Biochemist: The target is an SRPBCC family protein from Corynebacterium.

Target sequence: MEDFQLTVTIDAPVEKVFDAVTNPENWWVRDIEGVAQDEGDVFEVELEDHFSQYRVVEYVENERIVWHVDQTGHADEFNEWNDTDLVFEFAPLVDKPDATELTFTHRGLQDHMEVYTEGTNDWVLYLRESLPALVTEGKGKPREEDN

Starting binder sequence: SLSLEEQADVLIAKQEELLKKVNPKTAEGEKAERILKRRIRIFKKAKKEENQALLAFLVRVLSEESIARIRKRLEAEAAGGGAAQ

Predicted structure:
């Protein structure tokens, strides 16, 4: 059993990629209340019938961010994401220092969990398509609640 | 001393009052309108269904502090955003 991990290359300097990650409303979920700009910050992701709260528990500028999933609200009460961590690690590419290697780990999201496939498909979409588009083209594709 | 349902009623009322102050023709006002309407809807649904676990979650997460952040953004917009746009 292993945590979900995805490594992506983004053709932009580390500080630009890092800054983009700290504004999740621009690449992940449009409707976010709160901020993710420093250790201790709290933000809520707001969708149609689902609210989740994240706390920035590690913040090392241009190197590492960790968001702890404090809890999510569902009619069904249980969510396997609760008490997991979203780990972002940034490094310049060795052979291309103006490009960034971003390593994302959803720590605690194991491949035997019911939500694993759906959760990993979402992360692939946002980290391989939305976030790079934000950084290199100026406009990401965050999830919008369509009513 | 307030019951969970009474706490939810207070938060619903505060968000309904804030919703009346939103200017939906600005980007920040449009966002606030979506957020507040969604919050009010889910609070009311949790009460109607007597879903105590969800209601407790909503009271804790969508707290007075969270509402105050929205209020401050809307007040800052009103104070600084009077120019025609």
């Amino acid at each position: 059993m292993e945590d979900f991990q995805l490594t992506v290359t983004i053709d932009a300097p580390v500080e630009k990629v890092f800054d983009a990650v700290t504004n999740p409303e621009n690449w992940w979920v449009r409707d976010i209340e709160g901020v993710a700009q420093d250790e201790g910050d709290v933000f809520e992701v707001e969708l149609e019938d689902h609210f989740s709260q994240y706390r920035v528990v590690e913040y090392v500028e241009n190197e590492r961010i960790v968001w702890h999933v404090d809890q999510t609200g569902h009619a069904d009460e249980f969510n396997e994401w609760n008490d997991t961590d979203l780990v972002f690690e940034f490094a310049p590419l060795v052979d291309k220092p103006d490009a960034t290697e971003l390593t994302f780990t959803h720590r605690g999201l194991q491949d035997h969990m019911e939500v694993y496939t759906e959760g990993t498909n979402d992360w692939v979409l946002y980290l391989r398509e939305s976030l790079p588009a934000l950084v290199t083209e100026g406009k990401g594709k965050p999830r919008e609640e369509d009513n | 001393s307030l019951s969970l349902e009474e706490q939810a009623d207070v938060l619903i009322a505060k968000q309904e009052e804030l919703l009346k102050k939103v200017n939906p023709k600005t980007a920040e006002g449009e966002k606030a309108e979506r957020i507040l309407k969604r919050r009010i809807r889910i609070f009311k649904k949790a009460k109607k269904e007597e879903n105590q676990a969800l209601l407790a979650f909503l009271v804790r997460v969508l707290s007075e502090e969270s509402i105050a952040r929205i209020r401050k953004r809307l007040e800052a917009e009103a104070a600084g955003g009077g120019a025609a746009q």

All structures and binding effects here are computed predictions, not measurements.

The first trial is R34F+R41N, in the binder's second helix. Arg34 forms a salt bridge with target Asp31 and lies against target Arg30, while Arg41 pairs with target Glu48. Do these edits make the binder stickier?

Structural biologist: No, it is predicted to be far less sticky, with no reliable bound structure. Losing two salt bridges probably outweighs any relief from repulsion by target Arg30. The starting design stays.

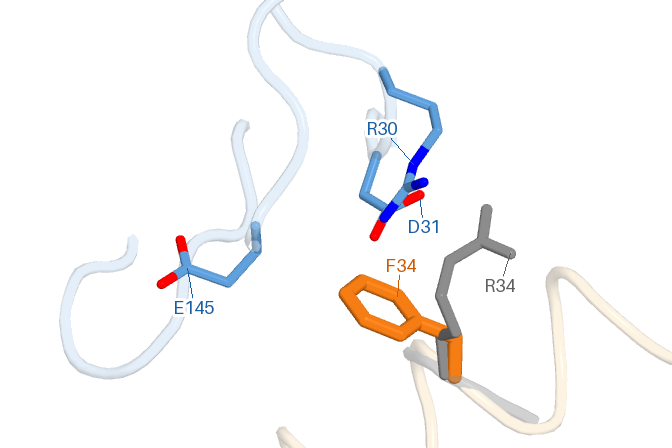
R34F overlaid on the earlier pose near target Arg30 and Asp31, with the old side chain gray, the new one orange and target residues blue. Dashes in these pictures mark polar contacts in a single prediction; the text follows the consensus of the predictions, so the two can differ.

Biochemist: In the third helix, Leu54 has no steady partner and Arg60 hydrogen-bonds to target Gln71. Is L54F+R60I tolerated without loss of affinity?

Structural biologist: Yes, predicted affinity even improves, so both edits are kept. Phe54 rests against target His74 and Ala75, Ile60 only grazes target Gln71, and binder Arg38 gains a salt bridge to target Glu46. The added aromatic packing may help, though neither edit is tested alone.

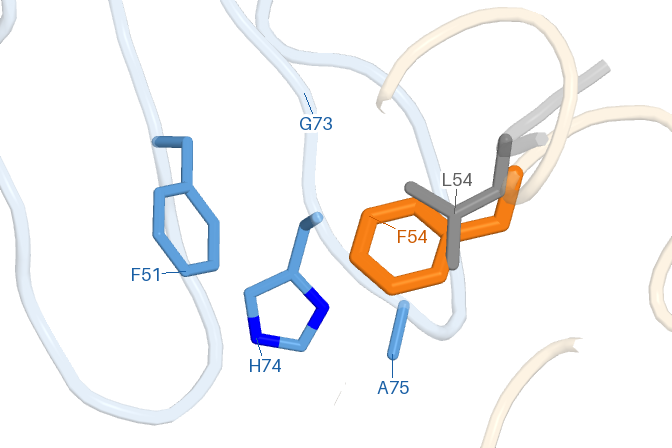
L54F beside target His74 and Ala75.

Biochemist: Binder Arg38, in the second helix, pairs with target Asp31 and Glu46 and touches target Phe51. Ala53, in the third, has no steady contact. Does R38G+A53L bind better than the best design so far?

Structural biologist: No, it is modelled as a far poorer binder, without a dependable pose. Glycine removes the salt bridges and may loosen the helix, although Leu53 could contribute too.

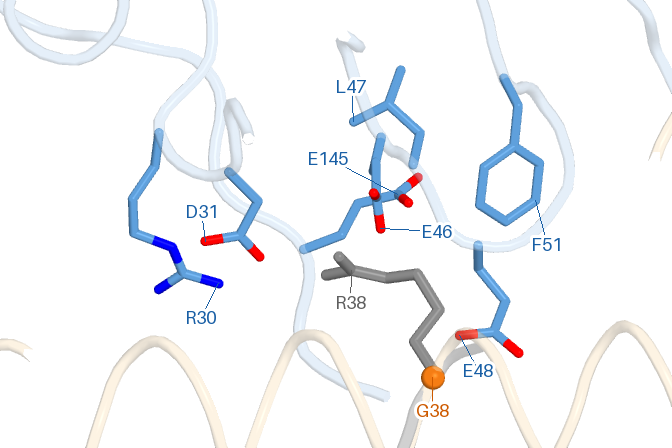
R38G overlaid on the earlier pose near target Asp31, Glu46 and Phe51.

Biochemist: I35K+R38H changes that arginine along with binder Ile35, which touches target Asp31 from the same helix. Would you expect it to destabilise the complex?

Structural biologist: Yes, I expect severe destabilisation. Lys35 pairs with target Glu33, and His38 hydrogen-bonds to the backbone of target Glu48. Histidine is shorter and mostly uncharged, and these contacts apparently cannot replace the arginine's salt bridges.

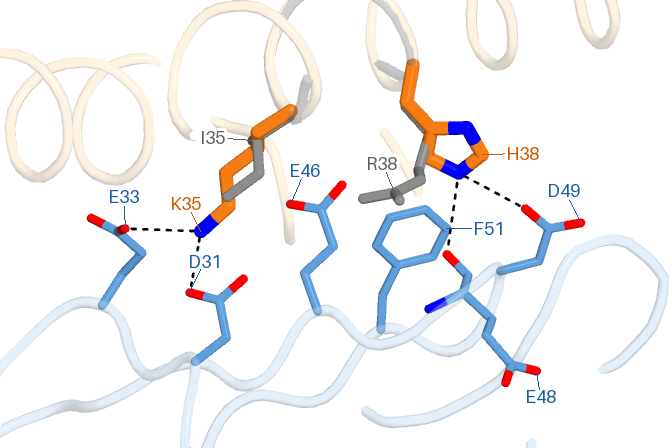
I35K+R38H near target Asp31, Glu33, Glu46 and Glu48.

Biochemist: Take A53K alone, where the binder's alanine has no lasting contact. Is it beneficial, detrimental or neutral?

Structural biologist: Neutral, by prediction. The lysine finds no steady partner either, which probably explains it. The edit is not kept.

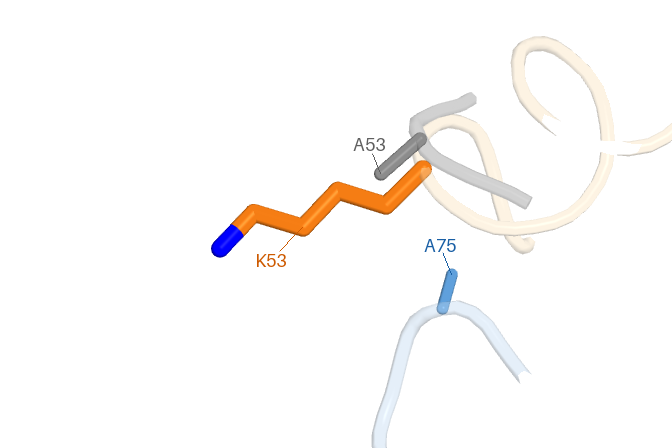
A53K near target Ala75.

Biochemist: A53K+R71E also replaces Arg71 in the binder's fourth helix, which likewise lacks a steady target contact. Would the pair strengthen the grip?

Structural biologist: Yes, the computed grip strengthens, and both edits are carried forward. Lys53 now lies against target Phe78, while Glu71 has no steady contact. Since A53K alone is neutral, R71E appears to matter, at least alongside it, but the contacts don't explain how.

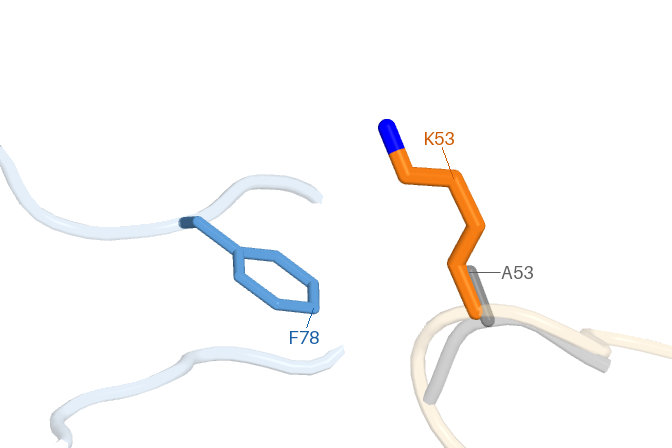
A53K beside target Phe78.

Biochemist: In the third helix, Phe54 sits against target His74 and Ala75, and Leu58 against target Phe51. Does F54R+L58P make the binder stickier?

Structural biologist: No, far less sticky in the prediction. Arg54 hydrogen-bonds to target His74, but Pro58 loses touch with target Phe51. Lost hydrophobic packing and a proline disturbing the helix are both plausible causes.

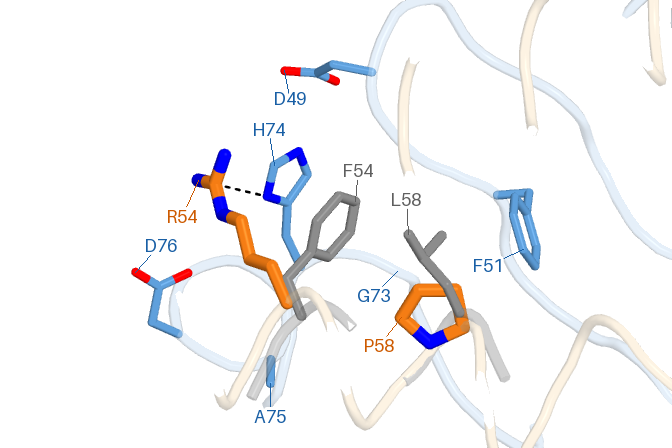
F54R+L58P near target Phe51, His74 and Ala75.

Biochemist: Ile42, in the second helix, also touches target Phe51. Is I42V tolerated without loss of affinity?

Structural biologist: Yes, and modelled affinity improves, making this the best design so far. Val42 touches both Phe51 and Asp49 on the target. Binder Arg41 switches from target Glu48 to Asp49, which also pairs with binder Lys45. The smaller side chain may let that acidic loop settle closer.

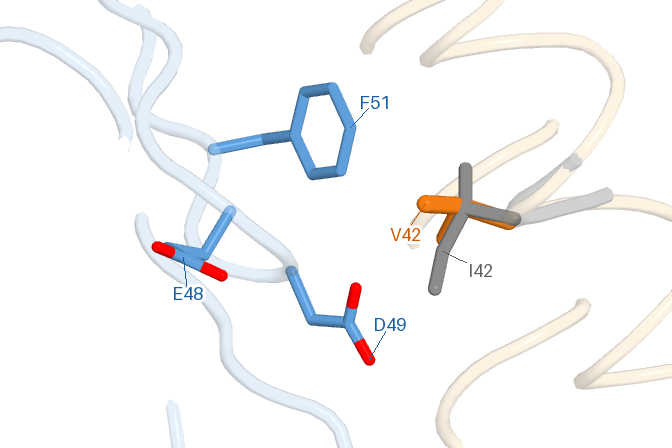
I42V near target Glu48, Asp49 and Phe51.

Biochemist: L58A shortens the binder leucine resting on target Phe51. Is that version a better binder?

Structural biologist: No, it is predicted to be far poorer, and no convincing pose emerges. Alanine suits a helix, so the likely problem is lost hydrophobic contact with that ring.

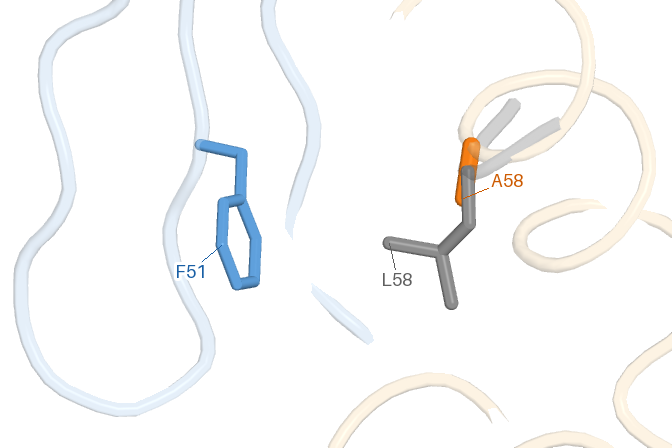
L58A overlaid on the earlier pose beside target Phe51.

Biochemist: Binder Arg38 now pairs with target Asp31, Glu46 and Glu145, while Ile70, in the fourth helix, touches target Glu33. Would you expect R38P+I70V to destabilise the complex?

Structural biologist: Yes, the predicted loss is large, and the binder's placement becomes uncertain. Proline removes the charge and probably distorts the helix, though the valine's share cannot be separated.

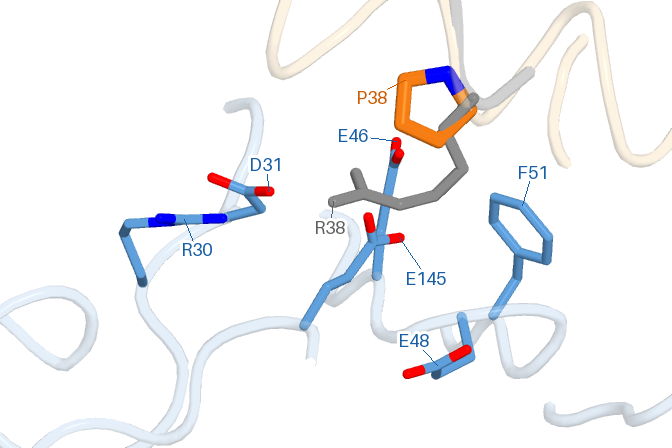
R38P overlaid on the earlier pose near target Asp31, Glu46 and Glu145.

Biochemist: Binder Ile35 touches target Asp31, and Arg69, in the fourth helix, forms a salt bridge with target Glu44. Is I35Q+R69L beneficial, detrimental or neutral?

Structural biologist: Detrimental, as modelled. Gln35 hydrogen-bonds to target Glu33 and Glu46, and Leu69 leans on target Glu33. That seemingly fails to compensate for the salt bridges lost from binder Arg69 and Lys45.

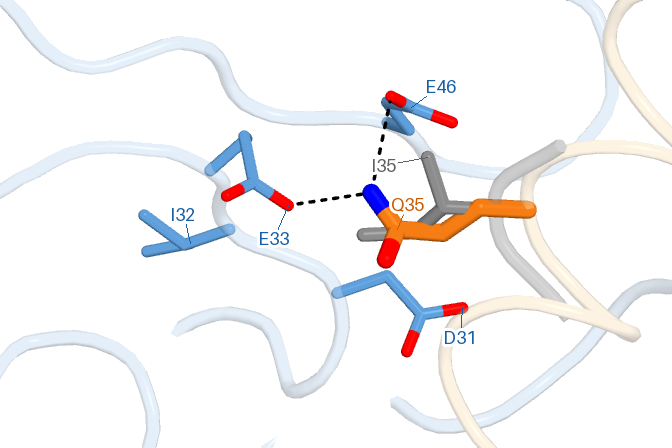
I35Q near target Asp31, Glu33 and Glu46.

Biochemist: R38Y alone replaces the arginine held by target Asp31, Glu46 and Glu145. Would it strengthen the grip?

Structural biologist: No, the predicted grip is far weaker, with no trustworthy pose. This isolates position 38 and suggests that a neutral ring cannot stand in for a positive charge among those acids.

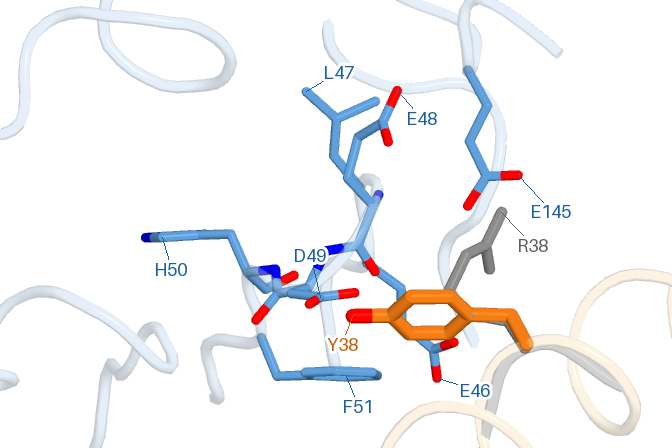
R38Y overlaid on the earlier pose near target Glu46, Phe51 and Glu145.

Biochemist: R38L+F54V changes the same arginine and the binder ring lying on target His74 and Ala75. Does it make the binder stickier?

Structural biologist: No, it is computed to be much less sticky. Leu38 nestles against target Glu46, Leu47, Glu48 and Phe51 but cannot form salt bridges, and Val54 reaches only target Ala75. Both losses may count.

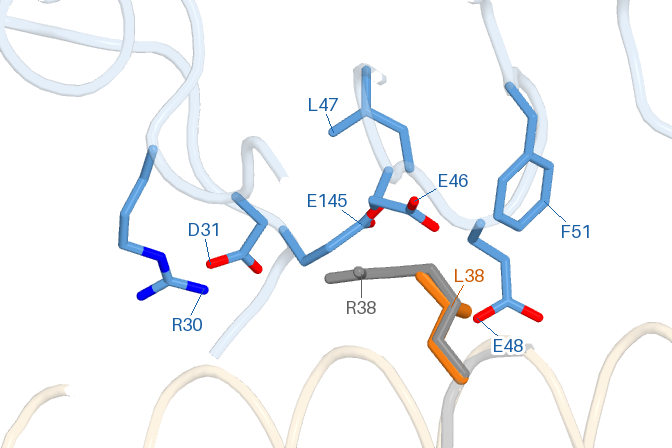
R38L near target Glu46, Leu47, Glu48 and Phe51.

Biochemist: F54W+L62S enlarges that ring and replaces Leu62, a binder loop residue touching target Phe51. Is it tolerated?

Structural biologist: No, predicted affinity falls sharply. Trp54 spreads across target Asp49, Gly73, His74 and Ala75, while Ser62 only brushes target Glu46 and Phe51. Uncovering Phe51 may be the cost, or the tryptophan may fit poorly despite its wider reach.

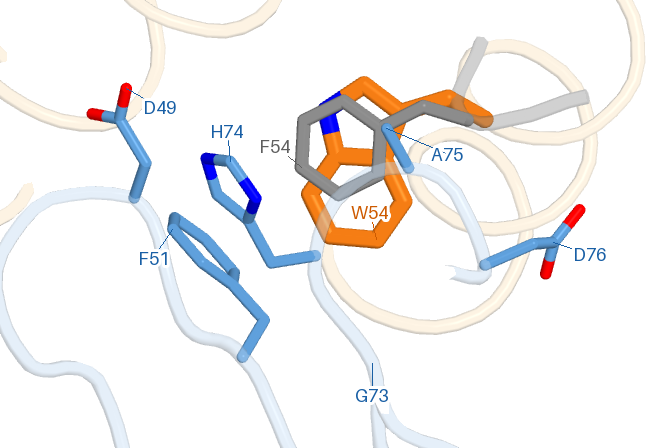
F54W near target Asp49, Gly73, His74 and Ala75.

Biochemist: R38E+R73A reverses the charge facing target Asp31, Glu46 and Glu145, and removes a fourth-helix arginine paired with target Glu33. Is this a better binder than the best design so far?

Structural biologist: No, it is predicted to be far poorer, with no settled binding arrangement. The acids probably repel Glu38, and Ala73 gives up another salt bridge.

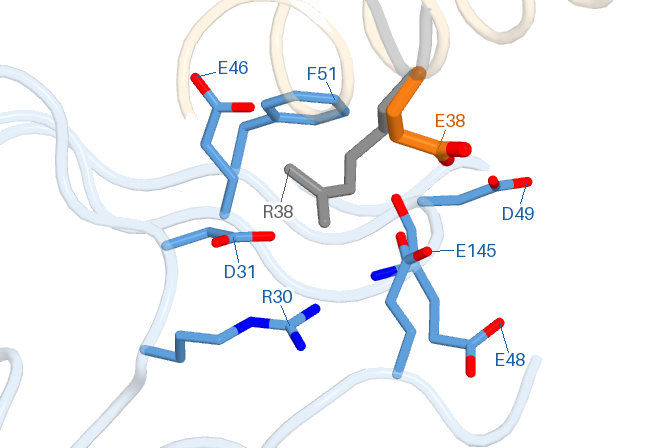
R38E overlaid on the earlier pose near target Asp31, Glu46 and Glu145.

Biochemist: Binder Ile60 hardly reaches target Gln71. Would you expect I60L to destabilise the complex?

Structural biologist: No, predicted stability stays about the same, and isoleucine is retained. Leu60 meets target Gln71 more fully, while binder Lys53 loses target Phe78, so small changes may cancel.

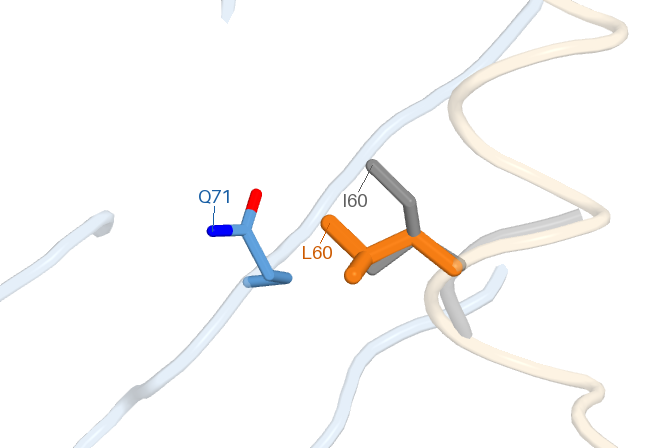
I60L beside target Gln71.

Biochemist: Binder Val42 touches target Asp49 and Phe51, and Val61, in the third helix, touches target Gln71. Is V42W+V61Y beneficial, detrimental or neutral?

Structural biologist: Strongly detrimental in the model. Trp42 contacts target Glu46, Glu48, His50 and Phe51, and Tyr61 contacts target Phe51, Gln53 and Gln71. However, binder Arg38 loses its packing against target Asp31 and Phe51, suggesting that the bulky rings crowd it aside.

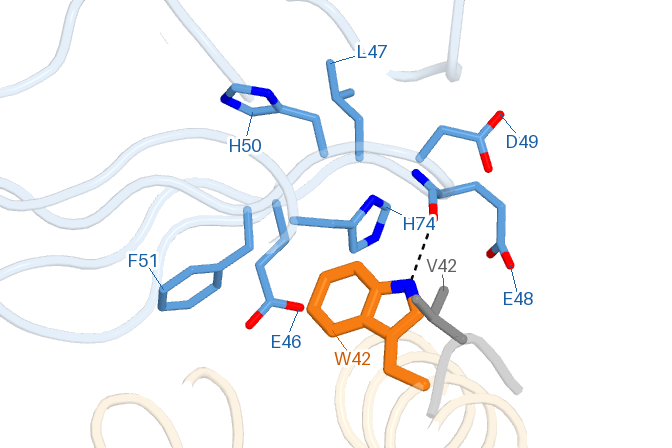
V42W near target Glu46, Glu48, His50 and Phe51.

Biochemist: R69N replaces the binder arginine paired with target Glu44. Would it strengthen the grip?

Structural biologist: No, the computed grip weakens greatly. Asn69 has no steady partner, and binder Arg39 also loses its salt bridge to target Glu44. Asparagine probably lacks the necessary reach and charge. The milder loss with I35Q+R69L may reflect that pair's compensating contacts.

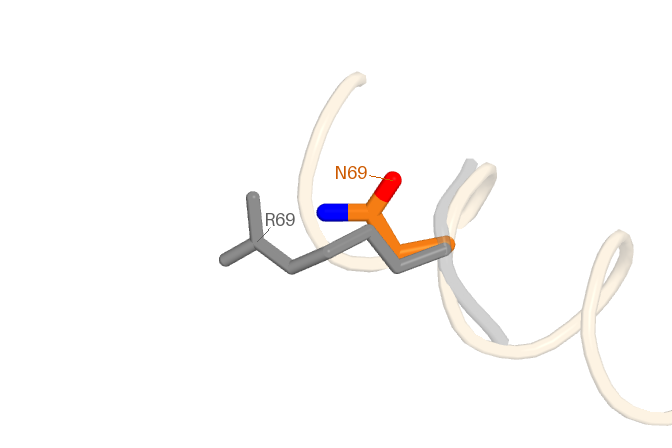
R69N, with no target residue close enough to be drawn.

Biochemist: Which design is best overall?

Structural biologist: The one carrying I42V+A53K+L54F+R60I+R71E. It is predicted to bind far better than the start, with a confidently modelled interface.

Final sequence: SLSLEEQADVLIAKQEELLKKVNPKTAEGEKAERILKRRIRVFKKAKKEENQKFLAFLVIVLSEESIARIEKRLEAEAAGGGAAQ

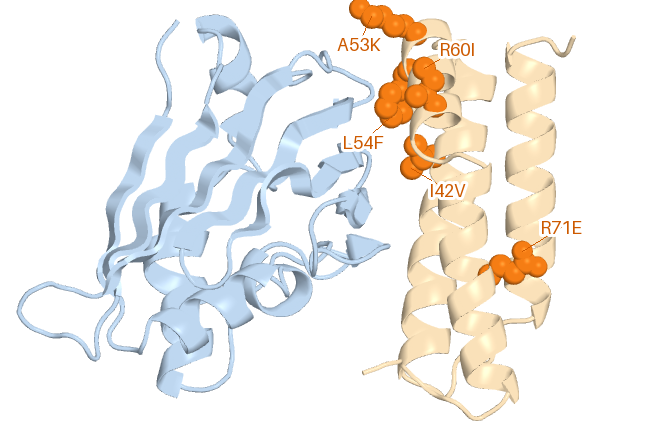
The final complex, with the target pale blue, the binder pale orange and the changed side chains as orange spheres.

Biochemist: What does this target want from a binder?

Structural biologist: The predictions favor long, positive side chains facing its acids. The clearest cases are binder Arg38, among target Asp31, Glu46 and Glu145, and binder Arg69, at target Glu44. Binder Arg34, Arg39, Arg41, Lys45 and Arg73 add salt bridges, though none is tested alone.

They also favor hydrophobic cover for target Phe51, from binder Leu58 together with Phe57, Leu62 and a compact Val42. Binder Phe54 against target His74 and Ala75, and binder Lys53 with Glu71, are supported only as parts of paired edits.

They argue against replacing Arg38 or Arg69 and against shortening Leu58. Less directly, they disfavor glycine or proline in the contacting helices, serine at 62, and bulky rings at 42 and 61 together. Extra contacts do not reliably improve predicted binding when existing salt bridges or packing are lost.